The target was the transcription antitermination protein NusB from Aquificota.

Target sequence: MRYRKGARDTAFLVLYRWDLRGENPGELFKEVVEEKNIKNKDAYEYAKKLVDTAVRHIEEIDSIIEKHLKGWSIDRLGYVERNALRLGVAELIFLKSKEPGRVFIDIVDLVKKYADEKAGKFVNGVLSAIYKAYITSSKEEKPSLKSE

Starting nanobody, numbered sequentially along the chain: QVQLVESGGGSVQAGGSLRLSCAASGSTEYLFAMGWFRQAPGKEREGVAALRTFSRSTYYADSVKGRFTVSLDNAKNTVYLQMNSLKPEDTALYYCAAFYWYRRDNLDPENYGYWGQGTQVTVSA

Modelled complex:
Amino acid sequence: MRYRKGARDTAFLVLYRWDLRGENPGELFKEVVEEKNIKNKDAYEYAKKLVDTAVRHIEEIDSIIEKHLKGWSIDRLGYVERNALRLGVAELIFLKSKEPGRVFIDIVDLVKKYADEKAGKFVNGVLSAIYKAYITSSKEEKPSLKSE
Amino acid sequence: QVQLVESGGGSVQAGGSLRLSCAASGSTEYLFAMGWFRQAPGKEREGVAALRTFSRSTYYADSVKGRFTVSLDNAKNTVYLQMNSLKPEDTALYYCAAFYWYRRDNLDPENYGYWGQGTQVTVSA
């Protein structure tokens, strides 16, 4: 699905600006869509879905991320790293992406684009640990697995 | 732009109850927090109670805990402040406030970007 990479870039910029400026995410979404001249309906709708999910669940998303920062507050991250992690957690865990490998690739590419290689490695490591913990916890909650 | 309109203020005897309402209109989809603030004559504006709209988490000043309850009617975009066991020291101009961004201190008036005009609460001894 070619449009989802662009949608992730769009949603990332909205989350970044929301974090930085504290403005209405709906207005920020319109701003980014206009700047990128987004005309593809699927890209538009997927980007909106990503933003909605991240905004509505931001407290839980940040709590999940902080568990994997080895005692550091999420407030100590750079804006790129923090918002890339928020986007990744929103898509992987809350939207339950069927293509987690592509999400990781595109998130790391975003971080390299807007920051650097070191930041990309950091985000990949944290997001990987989060996702592995999520998968393990999901399997442990199923009743049919308790007796084994 | 979000617009905030308070109502429900008035005069009551100590020990009485009042319910304040704050109706939000306009750009309400992404309102993150709504809160109640008050300012007595000669005092600084202070946080009373706040609610995060998505999680429904609530926050209270120590001076009102157990007496005041904040709640949200999502269908009407309206936040309420139920004030019970009112005391003369609760007398103040009560403001509704809102903002779109996650902040840790929901009772700090400097974190709020949008304000109503206020509604007077007067508690007689």

All structures and binding changes described here were predicted computationally, not observed in experiments.

## Mutant 1: Y102A

Binder Tyr102, in CDR3, packed against target Ile58. With alanine there, the nanobody was predicted to bind more strongly than the starting sequence, and it became the working design. Ala102 made no lasting contact, but binder Trp101 shifted from target Gly22 to Ile58, and binder Arg103 gained a salt bridge to target Asp75. Removing the ring may have let the loop settle closer.

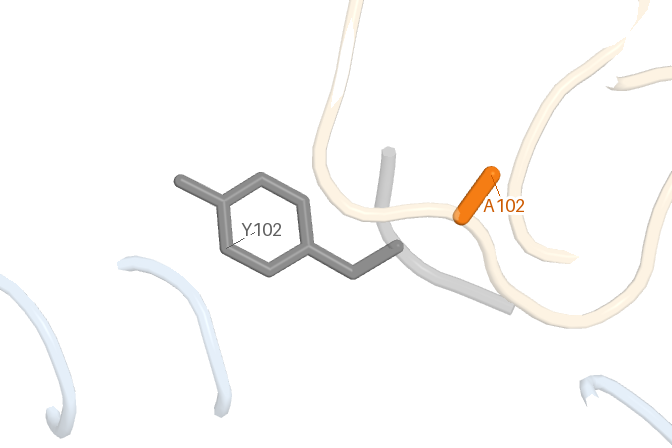
Y102A, with the old side chain (gray) overlaid on the new (orange) and no target residue (otherwise blue) near enough to draw. In every panel, a dashed line is a polar contact in that particular model; the discussion ignores those that don't recur across predictions.

## Mutant 2: S27N

Binder Ser27, in CDR1, only grazed target Asn24. S27N was computed to be neutral for binding and was not kept. Asparagine brushed target Asn24 and Glu27, probably too lightly to matter.

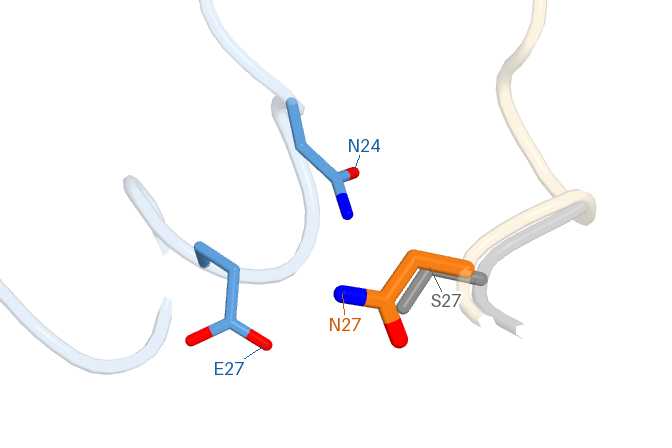
S27N beside target Asn24 and Glu27.

## Mutant 3: R52N

Binder Arg52, in CDR2, lay against target Glu59 and formed a salt bridge with it. In the prediction, the R52N variant looked like a much worse binder than the working design. Asparagine hydrogen-bonded to Glu59, but binder Ser55 lost its own bond to that residue. A short, neutral amide apparently could not replace the charge pair.

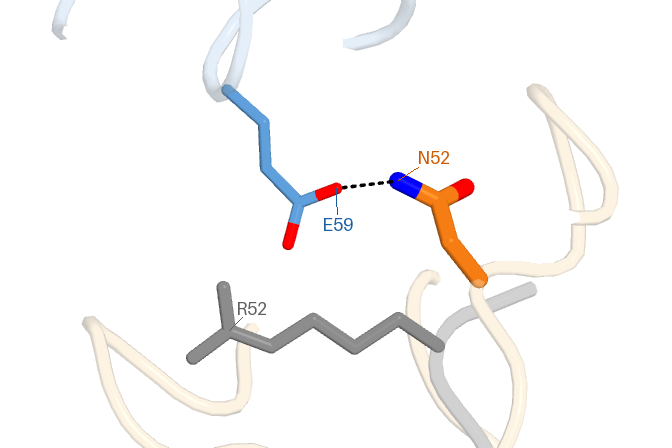
R52N beside target Glu59.

## Mutant 4: R52Y+R103K

Binder Arg52 paired with target Glu59, while Arg103 in CDR3 formed salt bridges to target Asp19 and Asp75. Replacing both gave weaker predicted binding than the working design. Tyr52 kept only the packing on Glu59, and Lys103, although still positive, found no stable partner. The lost salt bridges probably contributed, but the two mutations could not be judged separately.

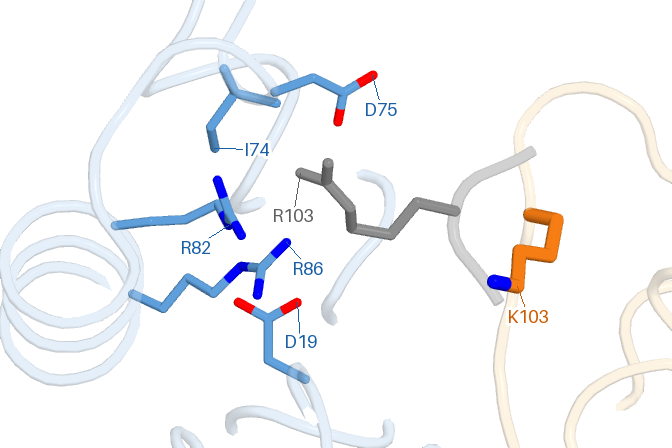
R103K with target Asp19, Ile74, Asp75, Arg82 and Arg86.

## Mutant 5: S55F

Binder Ser55, in CDR2, hydrogen-bonded to target Glu59. S55F was predicted to be strongly unfavorable for binding. The mutant could not be placed reliably, so its contacts were unknown, but a bulky ring without a hydroxyl plausibly made a poor partner for the carboxylate.

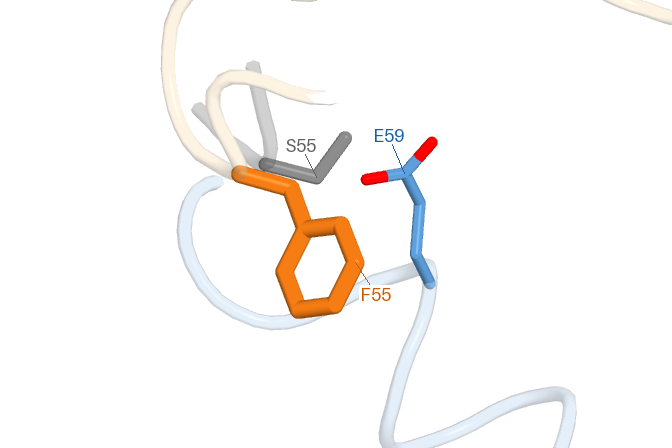
S55F beside target Glu59.

## Mutant 6: Y30R

Binder Tyr30, in CDR1, rested on target Pro25, Gly26, Asp52 and Val55 and hydrogen-bonded to Asp52. As modelled, the Y30R variant looked far worse than the working design, and its pose was uncertain. Arginine could in principle pair with the aspartate, but this patch seemed to need a flat ring more than a complementary charge.

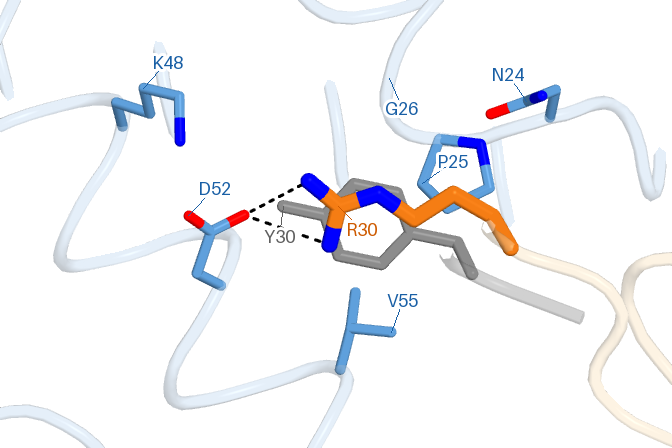
Y30R among target Pro25, Gly26, Lys48, Asp52 and Val55.

## Mutant 7: G113T

Binder Gly113, in CDR3, had no persistent target contact. The threonine mutant was expected to bind more weakly than the working design. Thr113 made none either, yet binder Trp101 lost its packing on target Asp19, and binder Arg103 its bridge to target Asp75. A branched residue may have restricted the loop's backbone.

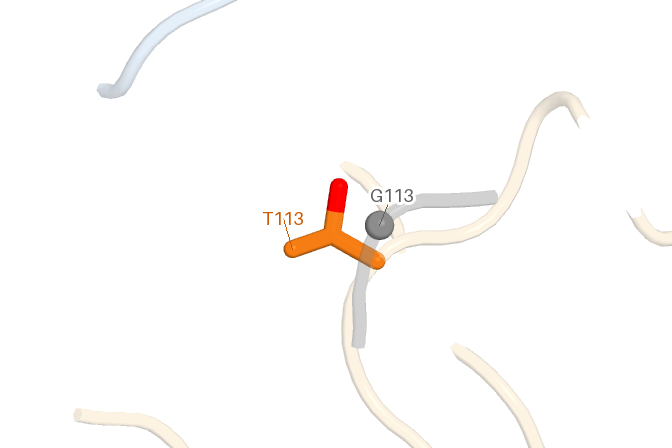
G113T, with no target residue near enough to draw.

## Mutant 8: S27T+R52M

Binder Ser27 lightly touched target Asn24, and binder Arg52 paired with target Glu59. S27T+R52M was computed to be highly unfavorable. Thr27 remained peripheral, while Met52 packed on Glu59 without a salt bridge. Neither mutation was isolated, but the missing charge was the likelier cause, since every replacement of Arg52 had removed it.

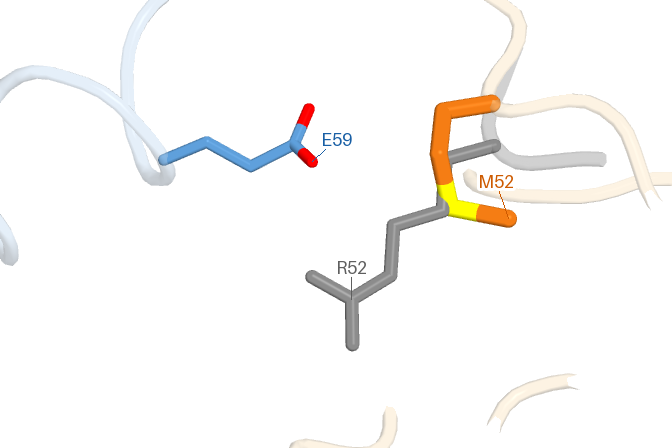
R52M beside target Glu59.

## Mutant 9: R56G+W101G

Binder Arg56, in CDR2, had no regular partner on the target. Binder Trp101, in CDR3, packed against target Trp18, Asp19 and Ile58 and hydrogen-bonded to Asp19. The double glycine variant looked like a worse binder than the working design in the prediction. Gly101 merely skimmed target Trp18 and Gly22, although binder Ala102 now reached Trp18. Lost packing or added flexibility in either loop could have been responsible.

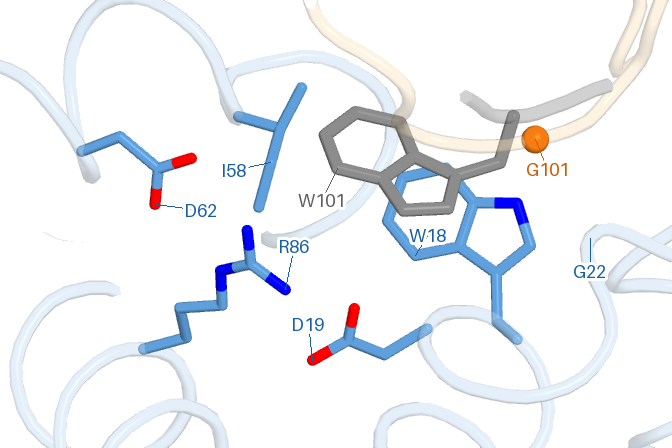
W101G with target Trp18, Asp19, Gly22 and Ile58.

## Mutant 10: Y30D

Aspartate replaced binder Tyr30, whose ring covered target Pro25, Gly26, Asp52 and Val55. This mutant was predicted to bind far more weakly than the working design and yielded no trustworthy pose. Repulsion from target Asp52 was possible, but the poor showing of both charges pointed to the loss of tyrosine itself.

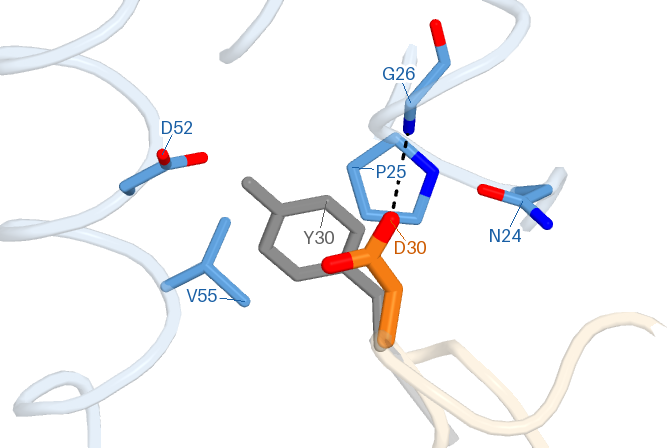
Y30D among target Asn24, Pro25, Gly26, Asp52 and Val55.

## Mutant 11: F32M+W101A

Binder Phe32, in CDR1, contacted target Ile58 and Glu59, while binder Trp101 lay on target Trp18, Asp19 and Ile58. F32M+W101A was favorable for predicted binding, and both mutations entered the working design. Met32 packed against target Trp18 and Val55, Ala101 against target Gly22, and binder Ala102 against Trp18, although binder Arg103 lost its bridge to target Asp75. Flexible methionine and small alanines may together have fitted better around the target's tryptophan, but neither mutation could be credited alone.

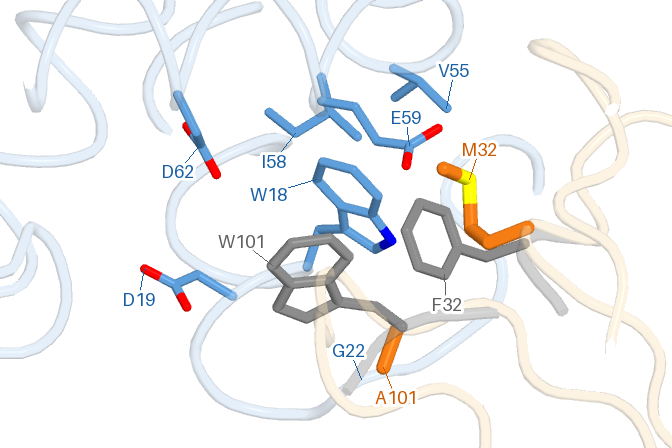
F32M+W101A with target Trp18, Asp19, Gly22, Val55, Ile58 and Glu59.

## Mutant 12: F54L+Y100F

Binder Phe54, in CDR2, leaned on target Arg56. Binder Tyr100, in CDR3, packed against target Asn24 and Pro25, with a backbone hydrogen bond to target Trp18. The modelled F54L+Y100F variant looked much worse than the working design. Both new residues kept those contacts, but target Glu59 lost its packing with binder Arg52 and its hydrogen bond to binder Tyr59. Leucine may have supported CDR2 less well than an aromatic ring, though the pair left the cause unresolved.

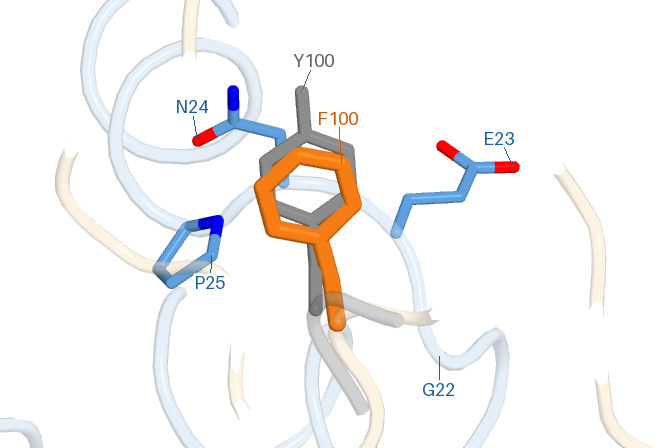
Y100F with target Gly22, Glu23, Asn24 and Pro25.

## Mutant 13: N106V

Binder Asn106, in CDR3, made no sustained target contact. The valine mutant was predicted to bind more strongly than the working design and replaced it. Val106 also stayed off the target, but binder Arg103 gained salt bridges to target Asp62 and Asp75. These may have outweighed its approach to the like-charged target Arg86 and losses elsewhere, including the bridge from binder Arg104 to target Glu66. The effect was presumably indirect, through loop shape.

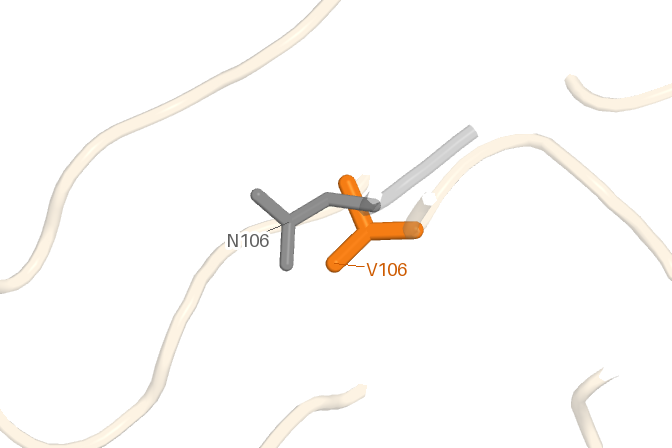
N106V, with no target residue near enough to draw.

## Mutant 14: S55F

In the updated working design, binder Ser55 still hydrogen-bonded to target Glu59. S55F was again computed to be strongly unfavorable. This time the ring packed against Glu59, suggesting a penalty for covering a charged group while removing its hydrogen-bond donor.

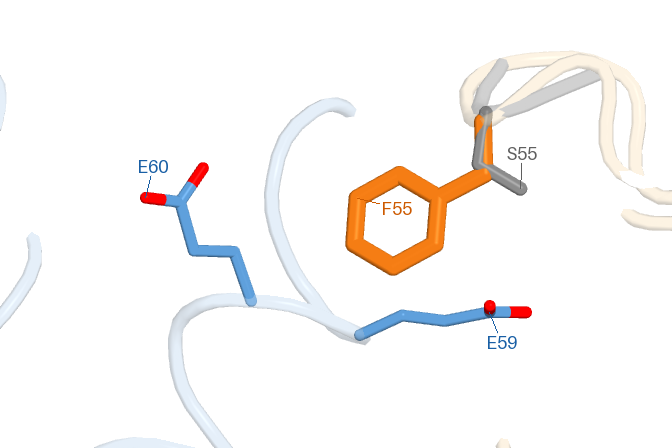
S55F beside target Glu59 and Glu60.

## Mutant 15: Y100F

Binder Tyr100 now lay across target Glu23, Asn24 and Pro25, its backbone bonded to target Trp18. In the prediction, Y100F looked neither better nor worse than the working design, and it was not adopted. Phenylalanine preserved all these contacts, so the hydroxyl seemed dispensable. This implicated F54L in mutant 12, although that background had lacked Val106.

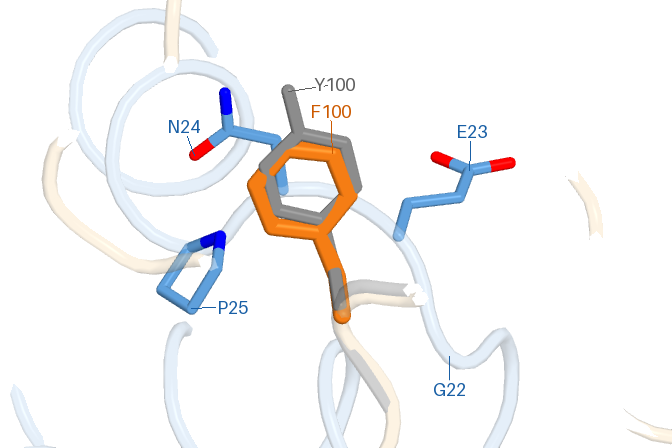
Y100F with target Gly22, Glu23, Asn24 and Pro25.

## Mutant 16: Y100N

Asparagine replaced binder Tyr100, removing the ring that spanned target Glu23 to Pro25. This mutant was expected to bind far more weakly than the working design. The backbone bond survived, but packing shrank to target Asn24, and binder Arg103 lost its salt bridges. Together with Y100F, this suggested that the aromatic surface was what mattered.

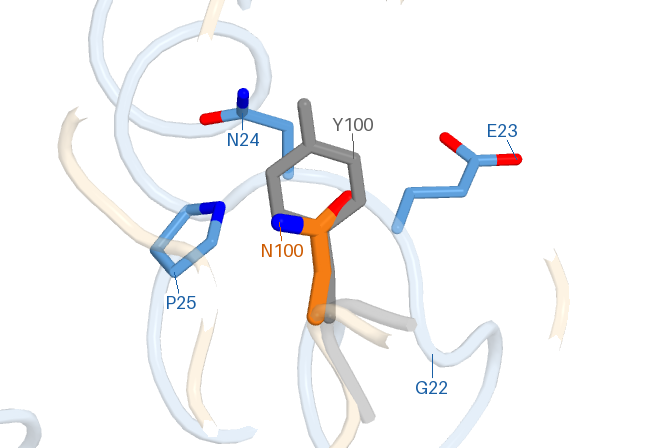
Y100N with target Gly22, Glu23, Asn24 and Pro25.

## Mutant 17: M32F+A101G

Binder Met32 packed against target Trp18, and binder Ala101 against target Gly22. M32F+A101G was predicted to be very unfavorable. Phe32 contacted target Ile58 instead of Trp18, Gly101 formed a backbone hydrogen bond with Gly22, and binder Arg103 lost its salt bridges. As in mutant 9, phenylalanine at 32 with glycine at 101 may have left CDR3 poorly supported.

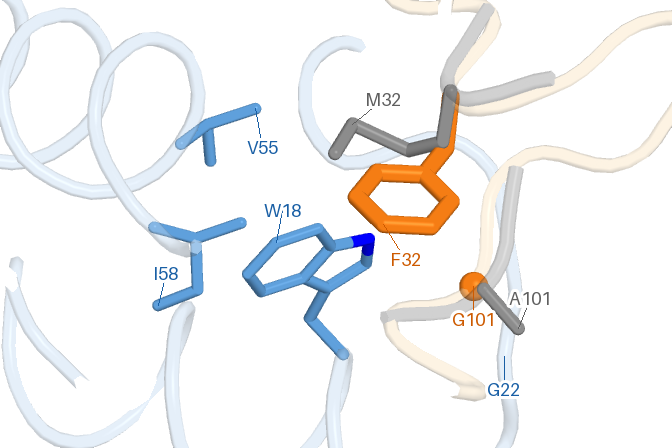
M32F+A101G with target Trp18, Gly22, Val55 and Ile58.

## The final design and the preferences of NusB

The best design was mutant 13, carrying F32M+W101A+Y102A+N106V. It had a confidently modelled interface and was predicted to bind far better than the starting nanobody.

Final sequence: QVQLVESGGGSVQAGGSLRLSCAASGSTEYLMAMGWFRQAPGKEREGVAALRTFSRSTYYADSVKGRFTVSLDNAKNTVYLQMNSLKPEDTALYYCAAFYAARRDVLDPENYGYWGQGTQVTVSA

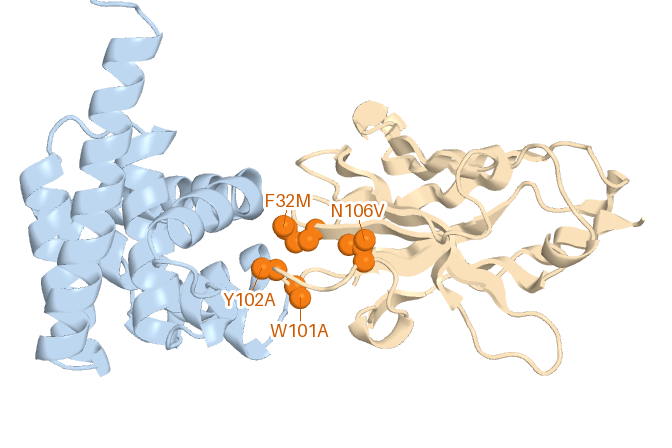
The final complex, with NusB pale blue, the nanobody pale orange and its mutated side chains as orange spheres.

The predictions favored two aromatic anchors on the binder: Tyr30 against target Pro25, Gly26, Asp52 and Val55, and tyrosine or phenylalanine at 100 over target Glu23 to Pro25. Binder Phe54, against target Arg56, probably also needed its ring. Target Glu59 was best served by the positive charge of binder Arg52 and the small hydrogen-bonding side chain of binder Ser55.

Around target Trp18 and Gly22, the predictions preferred a compact, nonpolar binder surface of Met32, Ala101 and Ala102. They also favored binder Val106 and Gly113, which may have shaped CDR3, with its Arg103 facing target Asp62 and Asp75. They argued against a charge at binder position 30, a neutral residue at 52, a bulky hydrophobe at 55, loss of the ring at 100 and, less certainly, glycine at 101.